Q: The target is the peroxide stress protein YaaA from Pseudomonadota: MKKRIALVSCVKSKRQHAVAAAEMYTSPLFAGMRRYAERHTDAWYILSAEFGLLRPDTVISPYERTLNTMLKHERAIWAERVKQQLNDVLSAEASVVVLAGKRYRESLIPFLESKQLSVEVPMHGLSFGRQLRWLKEH

The starting minibinder is: QISIEDLSDDELEEFIEFMEEVEEEAEGLSREERKERFLRRWREIRNPAVKALALSFMKEIFL

Co-folded model of the target and the binder:
Amino acid sequence: MKKRIALVSCVKSKRQHAVAAAEMYTSPLFAGMRRYAERHTDAWYILSAEFGLLRPDTVISPYERTLNTMLKHERAIWAERVKQQLNDVLSAEASVVVLAGKRYRESLIPFLESKQLSVEVPMHGLSFGRQLRWLKEH
Amino acid sequence: QISIEDLSDDELEEFIEFMEEVEEEAEGLSREERKERFLRRWREIRNPAVKALALSFMKEIFL
């Protein structure tokens, strides 16, 4: 039986002290994505602009870094780091659900497909409000 | 912090319309111009839950 794994992007709104990564991000979007991941997948990881691939229980400090303001070459360095981390945690039989914005997912999707993993992006093309509605409905 | 579970279907539809209108108007604008357009429309929101949820996305849109 395939393991279903979720990748959830971080958001800017954060707590002001060190906590587990799953508790760090305070937007309604992150809360909805976390809820989806915990209900529909076997394991999930956070795509952190600062730390790369995070386990939800890793304690982290707040940070201000975001891919949305990175230069193209900085995003590429970040993506290569995350790909290496993904190699350490993904099995050959995994299926992956990506709950992440375009800048977080754009280089990861081809990488995952090159490993012949099933990849879905259920909120692809939805506006922010429609993403929230999708998460509420699922 | 407001949860999506706290909005009625009508409130959620109002929120969606607001965000899509602002996103469309902001296309191609600078970060500062997008923030100004967002705030101008945000001030007109009358429903408190919709207004609070919309504000929580200001950082995600403009930062």

Every structure and binding outcome here is computed, and none is measured.

What happens with Phe15 to Tyr and Glu23 to Met, both in the binder's first helix? Phe15 rests on target Gly129 and Leu132, while Glu23 grazes target Ser127 and Phe128.

A: Predicted binding is weaker, and no reliable pose emerges. An added hydroxyl may suit that nonpolar patch poorly, but either mutation could be responsible.

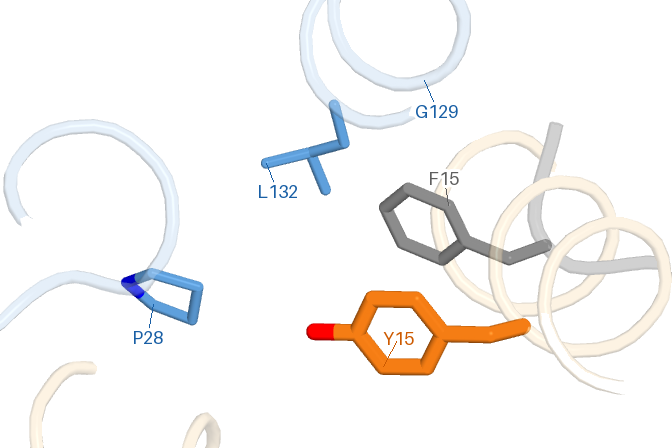
Phe15 to Tyr beside target Pro28, Gly129 and Leu132, with the old side chain gray, the new one orange and target residues blue. Throughout, dashed lines are the polar contacts of just the one model drawn; a bond that most other predictions lack is treated as absent in the text.

Q: What about Ile2 to Val with Ile16 to Val? Ile2, in the opening loop, brushes target Pro28. Ile16, in the first helix, sits against target Gly129, Arg130 and Arg133.

A: This design is a poorer predicted binder, with no dependable placement. Each valine is one carbon smaller, which plausibly matters more at the better-packed position 16.

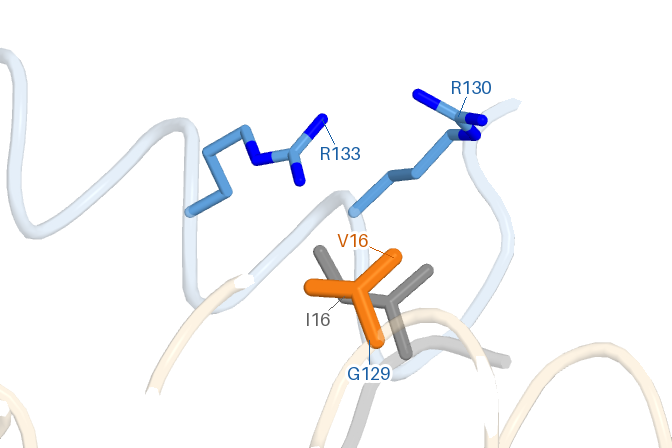
Ile16 to Val beside target Gly129, Arg130 and Arg133.

Q: And Leu12 to Met with Leu63 to Tyr? Leu12, in the first helix, leans on target Arg133. The terminal Leu63 touches target Lys12 and hydrogen-bonds to it through its own backbone.

A: Predicted affinity increases, and this design becomes the parent. The binder shifts, putting Met12 against target Pro28 and leaving Tyr63 without a lasting contact. Binder Glu20 gains packing on target Arg133, while binder Asp9 loses its salt bridge to target Lys136. Flexible methionine may ease the new fit, though neither mutation is isolated.

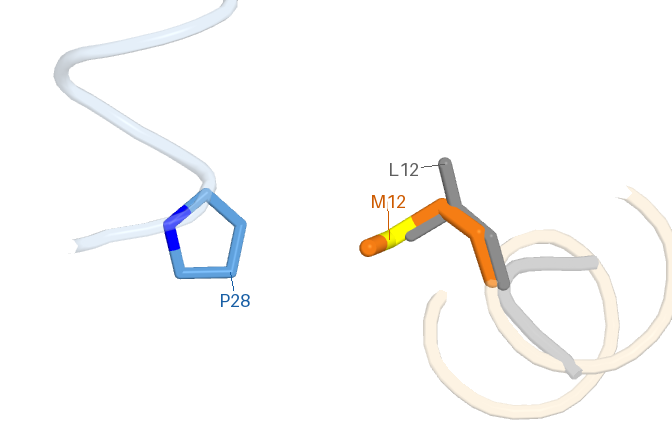
Leu12 to Met beside target Pro28, with the old binder overlaid on the new pose.

Q: How do Glu5 to Tyr and Phe15 to Gln fare? In this parent, loop residue Glu5 forms a salt bridge with target Arg15, and binder Phe15 lies against target Phe128 and Leu132.

A: The design is less likely to bind, by the model. Neither new residue holds a contact, although binder Phe57 and Ile61 reach target Leu132 and Phe128, respectively. Losing both a charge pair and aromatic packing probably outweighs those gains.

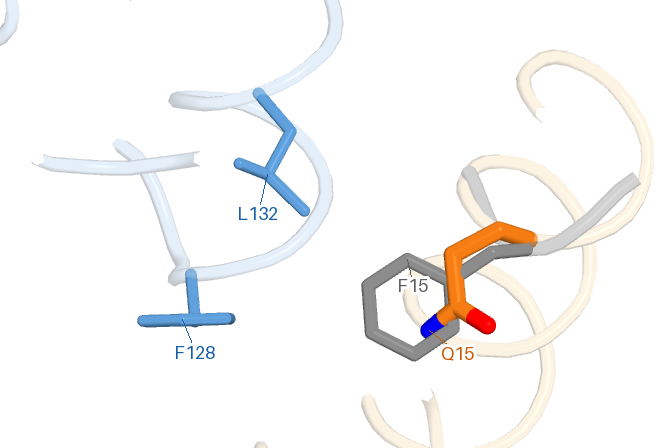
Phe15 to Gln beside target Phe128 and Leu132.

Q: What comes of Ile16 to Thr and Leu53 to Glu? Ile16 meets target Leu132 and Arg133, and Leu53, in the third helix, covers target Pro28.

A: Predicted affinity decreases sharply, and the pose is uncertain. Both mutations put polar groups where hydrocarbon met the target, likely making burial costly.

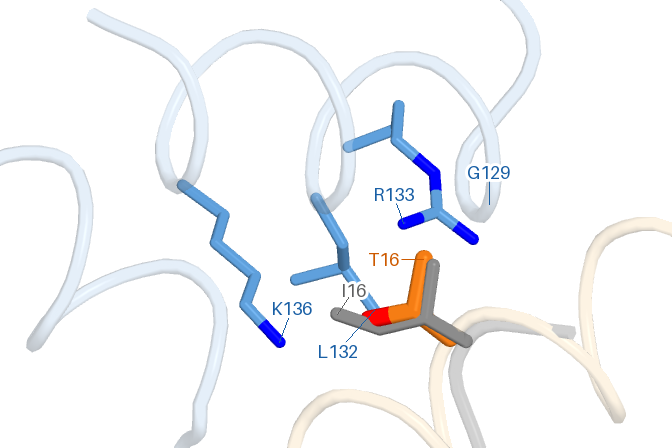
Ile16 to Thr beside target Gly129, Leu132, Arg133 and Lys136.

Q: What about Glu23 to Tyr and Glu60 to Trp? Glu23 now hydrogen-bonds to target Ser127 and the backbone of Phe128 and Gly129. Glu60, in the third helix, only skims target Lys12.

A: The result is a much poorer predicted binder, lacking a trustworthy pose. A carboxylate suits the exposed backbone NH groups at the start of a target helix, and tyrosine probably cannot replace it. Tryptophan's bulk may also contribute.

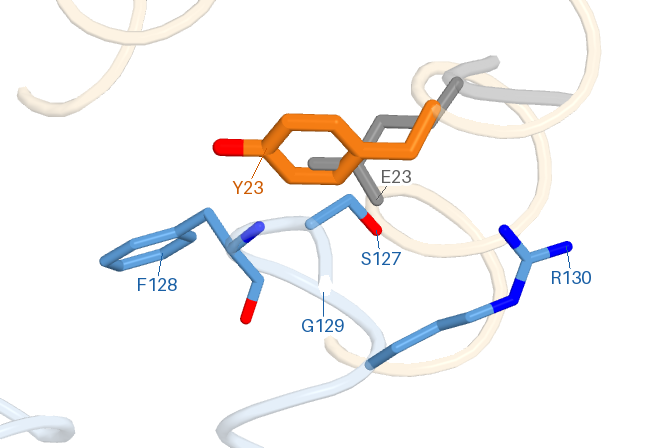
Glu23 to Tyr, overlaid on the parent's pose, beside target Ser127, Phe128, Gly129 and Arg130.

Q: Suppose the mutations are Glu13 to Trp and Ile16 to Trp. Glu13, in the first helix, forms salt bridges with target Arg133 and Lys136, while Ile16 contacts target Leu132 and Arg133.

A: Predicted binding is far weaker, with no convincing arrangement. The salt bridges become impossible, and two large rings may crowd the target helix.

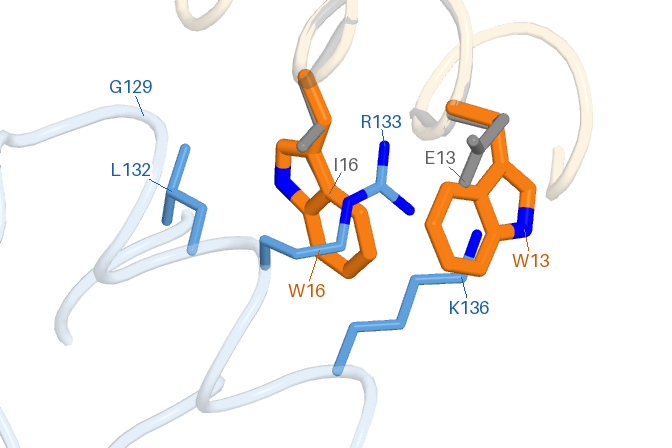
Ile16 to Trp and Glu13 to Trp, overlaid on the parent's pose, beside target Gly129, Leu132, Arg133 and Lys136.

Q: And Ile4 to Leu with Glu5 to Trp, in the opening loop? Ile4 touches target Pro28 and Ala31, and Glu5 pairs with target Arg15.

A: This design is much more likely to bind, by the model, and takes over as parent. In a shifted pose, Leu4 contacts target Pro28 and Leu132. Trp5 hydrogen-bonds to the backbone of target Pro28 and nestles among Ala31, Gly32, Arg35, Leu132, Leu135 and Lys136. Binder Asp9 regains its salt bridge and binder Glu60 hydrogen-bonds to target Ser13, though binder Leu53 leaves target Pro28. The indole seems to fill a groove between two target helices, but Leu4 may share the credit.

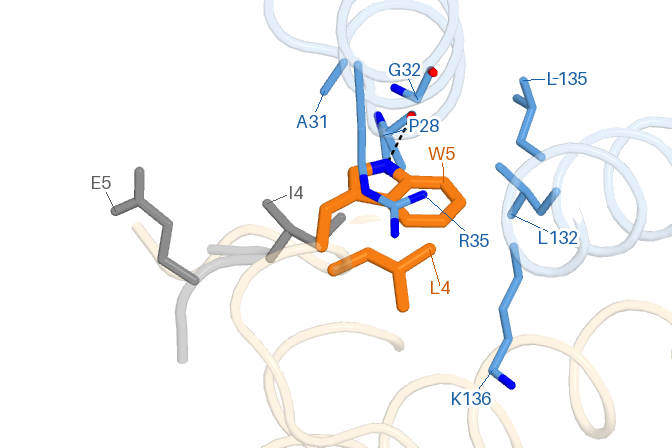
Glu5 to Trp and Ile4 to Leu beside target Pro28, Ala31, Gly32, Arg35, Leu132, Leu135 and Lys136, with the old binder overlaid on the new pose.

Q: What follows from Glu20 to Asp and Leu55 to Met? Glu20, in the first helix, lies against target Gly129 and forms a salt bridge with Arg133. Leu55, in the third helix, has no regular target contact.

A: Predicted affinity decreases greatly. Met55 also stays off the target, while Asp20 bonds to target Ser127 and Arg130 instead. The binder moves, and its Trp5 loses target Pro28 and Leu132. The shorter acid may favor a position that unseats the loop.

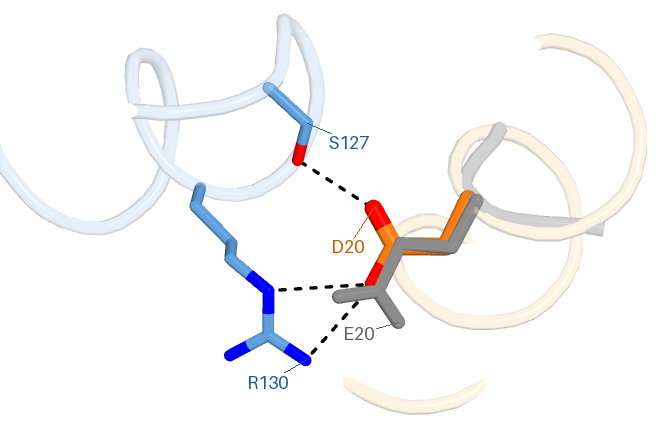
Glu20 to Asp beside target Ser127 and Arg130, with the old binder overlaid on the new pose.

Q: What if Glu20 to Asp comes with Gln1 to Asp? Glu20 pairs with target Arg133, and Gln1, at the loop's tip, holds no target contact.

A: Here too, predicted binding is much weaker. Asp1 stays free, Asp20 again takes target Ser127 and Arg130, and binder Trp5 loses the same contacts. The repetition points to the shared mutation, suggesting that length matters as well as charge.

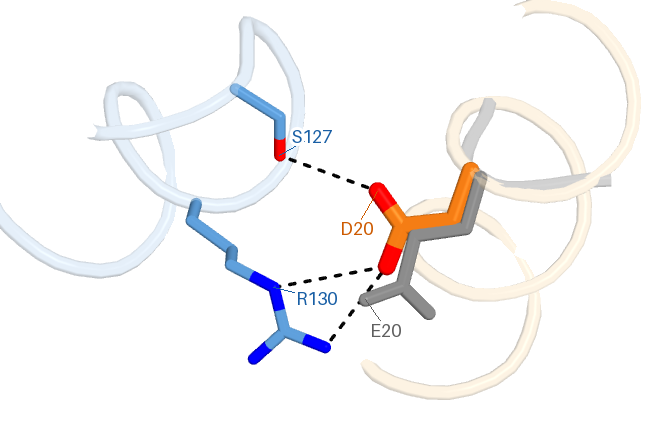
Glu20 to Asp near target Ser127 and Arg130, with the old binder superimposed on the new pose.

Q: How about Met19 to Leu and Tyr63 to Leu? Met19, in the first helix, rests on target Phe128, and Tyr63 has no stable contact.

A: Predicted affinity is about unchanged, so the parent stays. Leu19 keeps target Phe128 and adds Gly129, while Leu63 remains free. Binder Glu60 trades its hydrogen bond to target Ser13 for packing on Ser27. Either hydrophobic residue seems adequate at position 19.

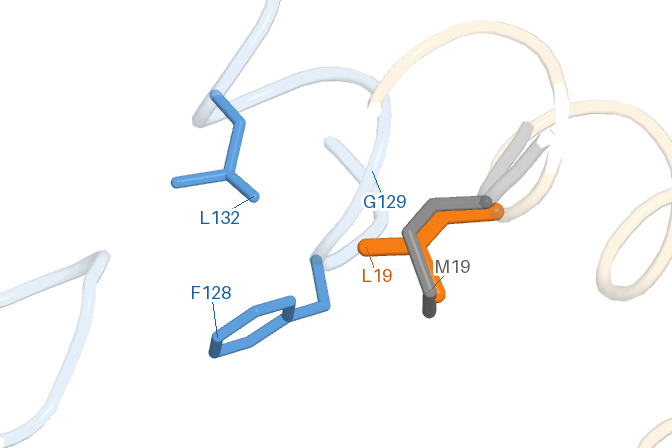
Met19 to Leu beside target Phe128, Gly129 and Leu132.

Q: And Met19 to Leu with Glu20 to Asp, where the old residues touch target Phe128 and target Gly129 and Arg133, respectively?

A: That makes a far poorer predicted binder. Leu19 packs as in the previous design, but Asp20 switches to target Ser127 and Arg130. The pose changes, loosening binder Trp5 and breaking binder Glu13's salt bridge to target Lys136. Since Leu19 is tolerated in another pairing, Asp20 is the likelier cause.

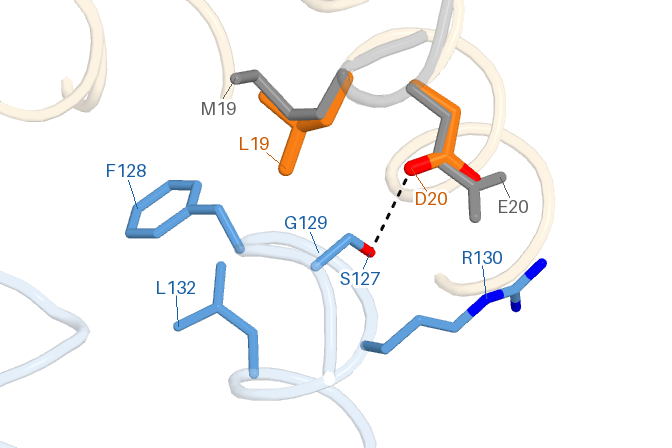
Glu20 to Asp and Met19 to Leu beside target Ser127, Phe128, Gly129, Arg130 and Leu132, with the old binder overlaid on the new pose.

Q: What about Ile16 to Val with Met19 to Leu? Ile16 now contacts target Leu132, Arg133 and Lys136, and Met19 contacts target Phe128.

A: By the model, this design is much less likely to bind. The binder shifts, leaving Val16 on target Gly129 and Arg133, and Leu19 on Gly129 alone. Binder Leu4 and Trp5 both lose target Pro28. Isoleucine's extra carbon may help hold the helix in position.

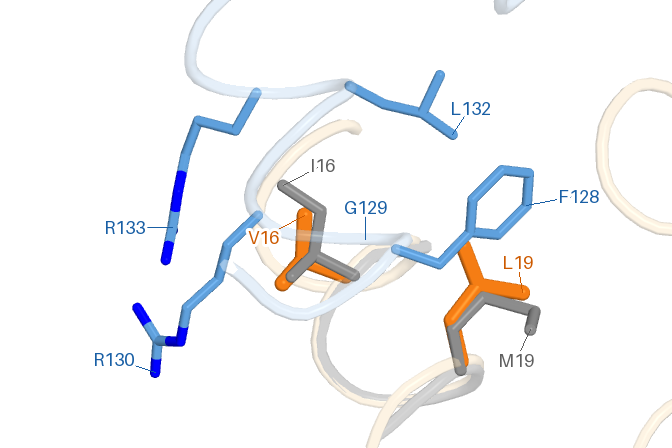
Ile16 to Val and Met19 to Leu beside target Phe128, Gly129, Arg130, Leu132 and Arg133, with the old binder overlaid on the new pose.

Q: How does Leu4 to Lys combine with Glu20 to Asp? Leu4 sits on target Pro28 and Leu132, while Glu20 pairs with target Arg133.

A: A large decrease in predicted affinity follows. Lys4 finds no steady partner, Asp20 turns to target Arg130, and in the altered pose binder Trp5 loses target Pro28, Ala31 and Gly32. Lysine probably suits this nonpolar spot poorly, though Asp20 could explain much of the loss.

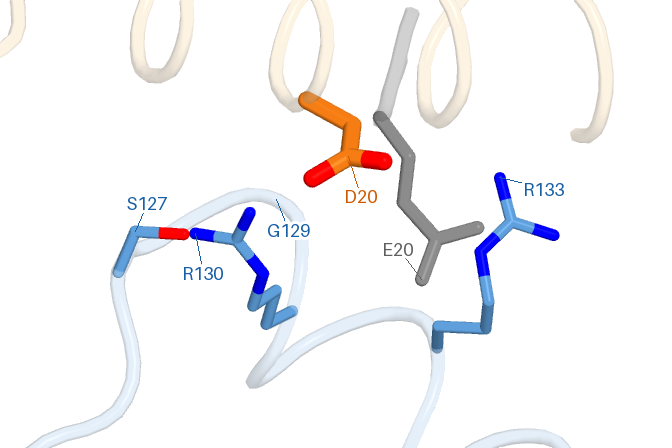
Glu20 to Asp beside target Ser127, Gly129, Arg130 and Arg133.

Q: What happens with Ser3 to Gln and Tyr63 to Leu? They lie near opposite ends of the binder, and neither old residue consistently touches the target.

A: The design is an equally good predicted binder, roughly speaking, and the parent is kept. Gln3 just brushes target Thr26 and Ala31, and Leu63 stays unengaged. Both positions appear peripheral.

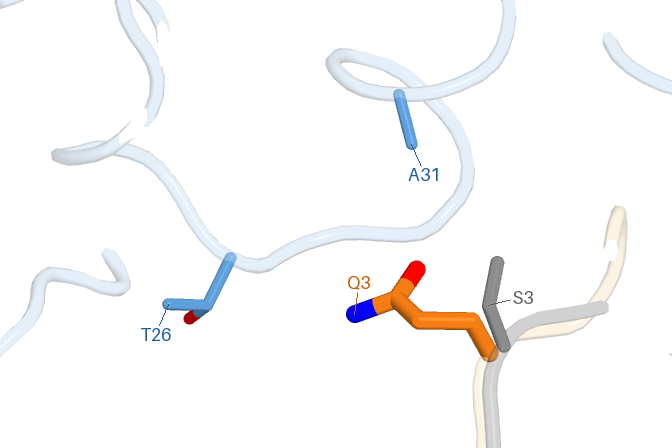
Ser3 to Gln beside target Thr26 and Ala31.

Q: And Leu4 to Ile with Glu13 to Trp? Leu4 contacts target Pro28 and Leu132, and binder Glu13 bridges to target Arg133 and Lys136.

A: Predicted binding becomes far weaker. Ile4 keeps only target Pro28, and binder Trp5 also loses target Leu132. Trp13 lies against target Arg133, Lys136 and Glu137, but that packing probably cannot replace the salt bridges. The two effects cannot be separated.

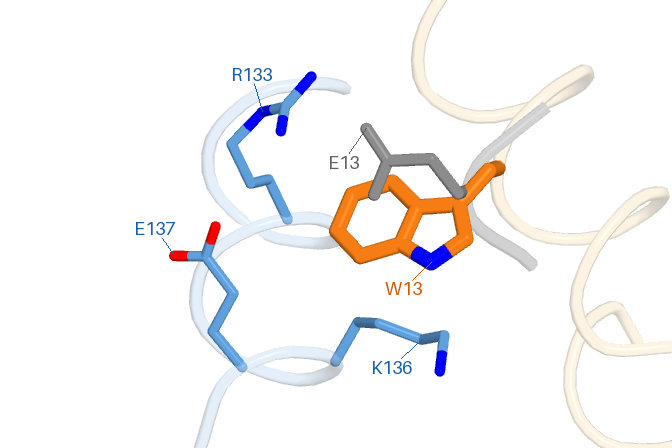
Glu13 to Trp beside target Arg133, Lys136 and Glu137.

Q: What about Glu20 to Lys and Glu23 to Lys? Glu20 pairs with target Arg133, and Glu23 hydrogen-bonds to target Ser127 and the backbone of Phe128 and Gly129.

A: Binding is much less likely, by the model. Neither lysine keeps a contact, the binder moves, and its Trp5 loses several partners. Positive charges are probably repelled by the target's arginines, and lysine cannot accept those backbone hydrogen bonds.

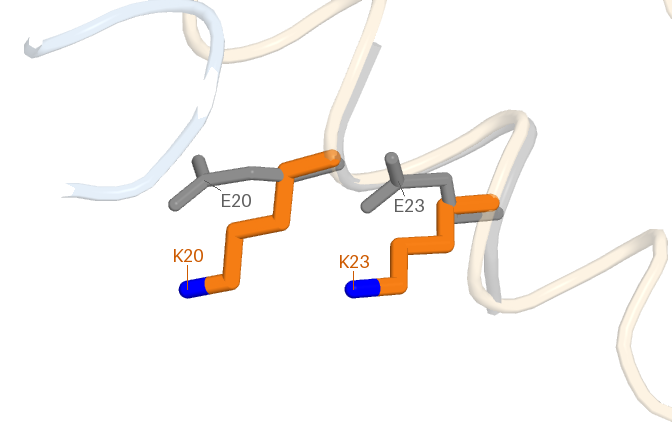
Glu23 to Lys and Glu20 to Lys, with the old binder overlaid on the new pose and no target residue close enough to draw.

Q: Which design is best overall?

A: The one combining Ile4 to Leu, Glu5 to Trp, Leu12 to Met and Leu63 to Tyr. It is a far better predicted binder than the start, with a confidently modelled interface. Its sequence is: QISLWDLSDDEMEEFIEFMEEVEEEAEGLSREERKERFLRRWREIRNPAVKALALSFMKEIFY

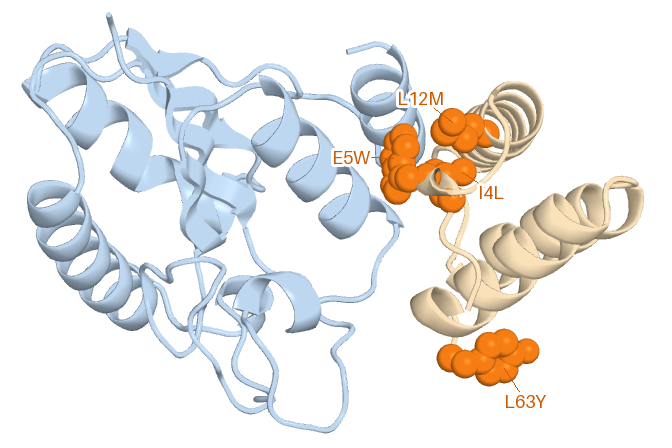
The whole final complex, with the target pale blue, the binder pale orange and side chains that differ from the start as orange spheres.

Q: What does this target want from a binder?

A: The predictions favor Trp5 in the groove between target Pro28 to Arg35 and Leu132 to Lys136, with Leu4 beside it. They favor hydrophobic side chains along the same target surface: binder Phe15 and Ile16 on Leu132, methionine or leucine at 19 near Phe128, Met12 on Lys136, and Phe57 on Pro28 and Phe128.

Acids complete the interface. Binder Asp9, Glu13 and Glu20 pair with target Lys136 or Arg133, and binder Glu23 caps the target helix near Ser127. Binder positions 3 and 63 appear tolerant.

Though mutations always come in pairs here, the predictions argue against shortening Glu20, replacing these glutamates with lysines or aromatics, making positions 4 or 15 more polar, and putting smaller, polar or much bulkier residues at 16.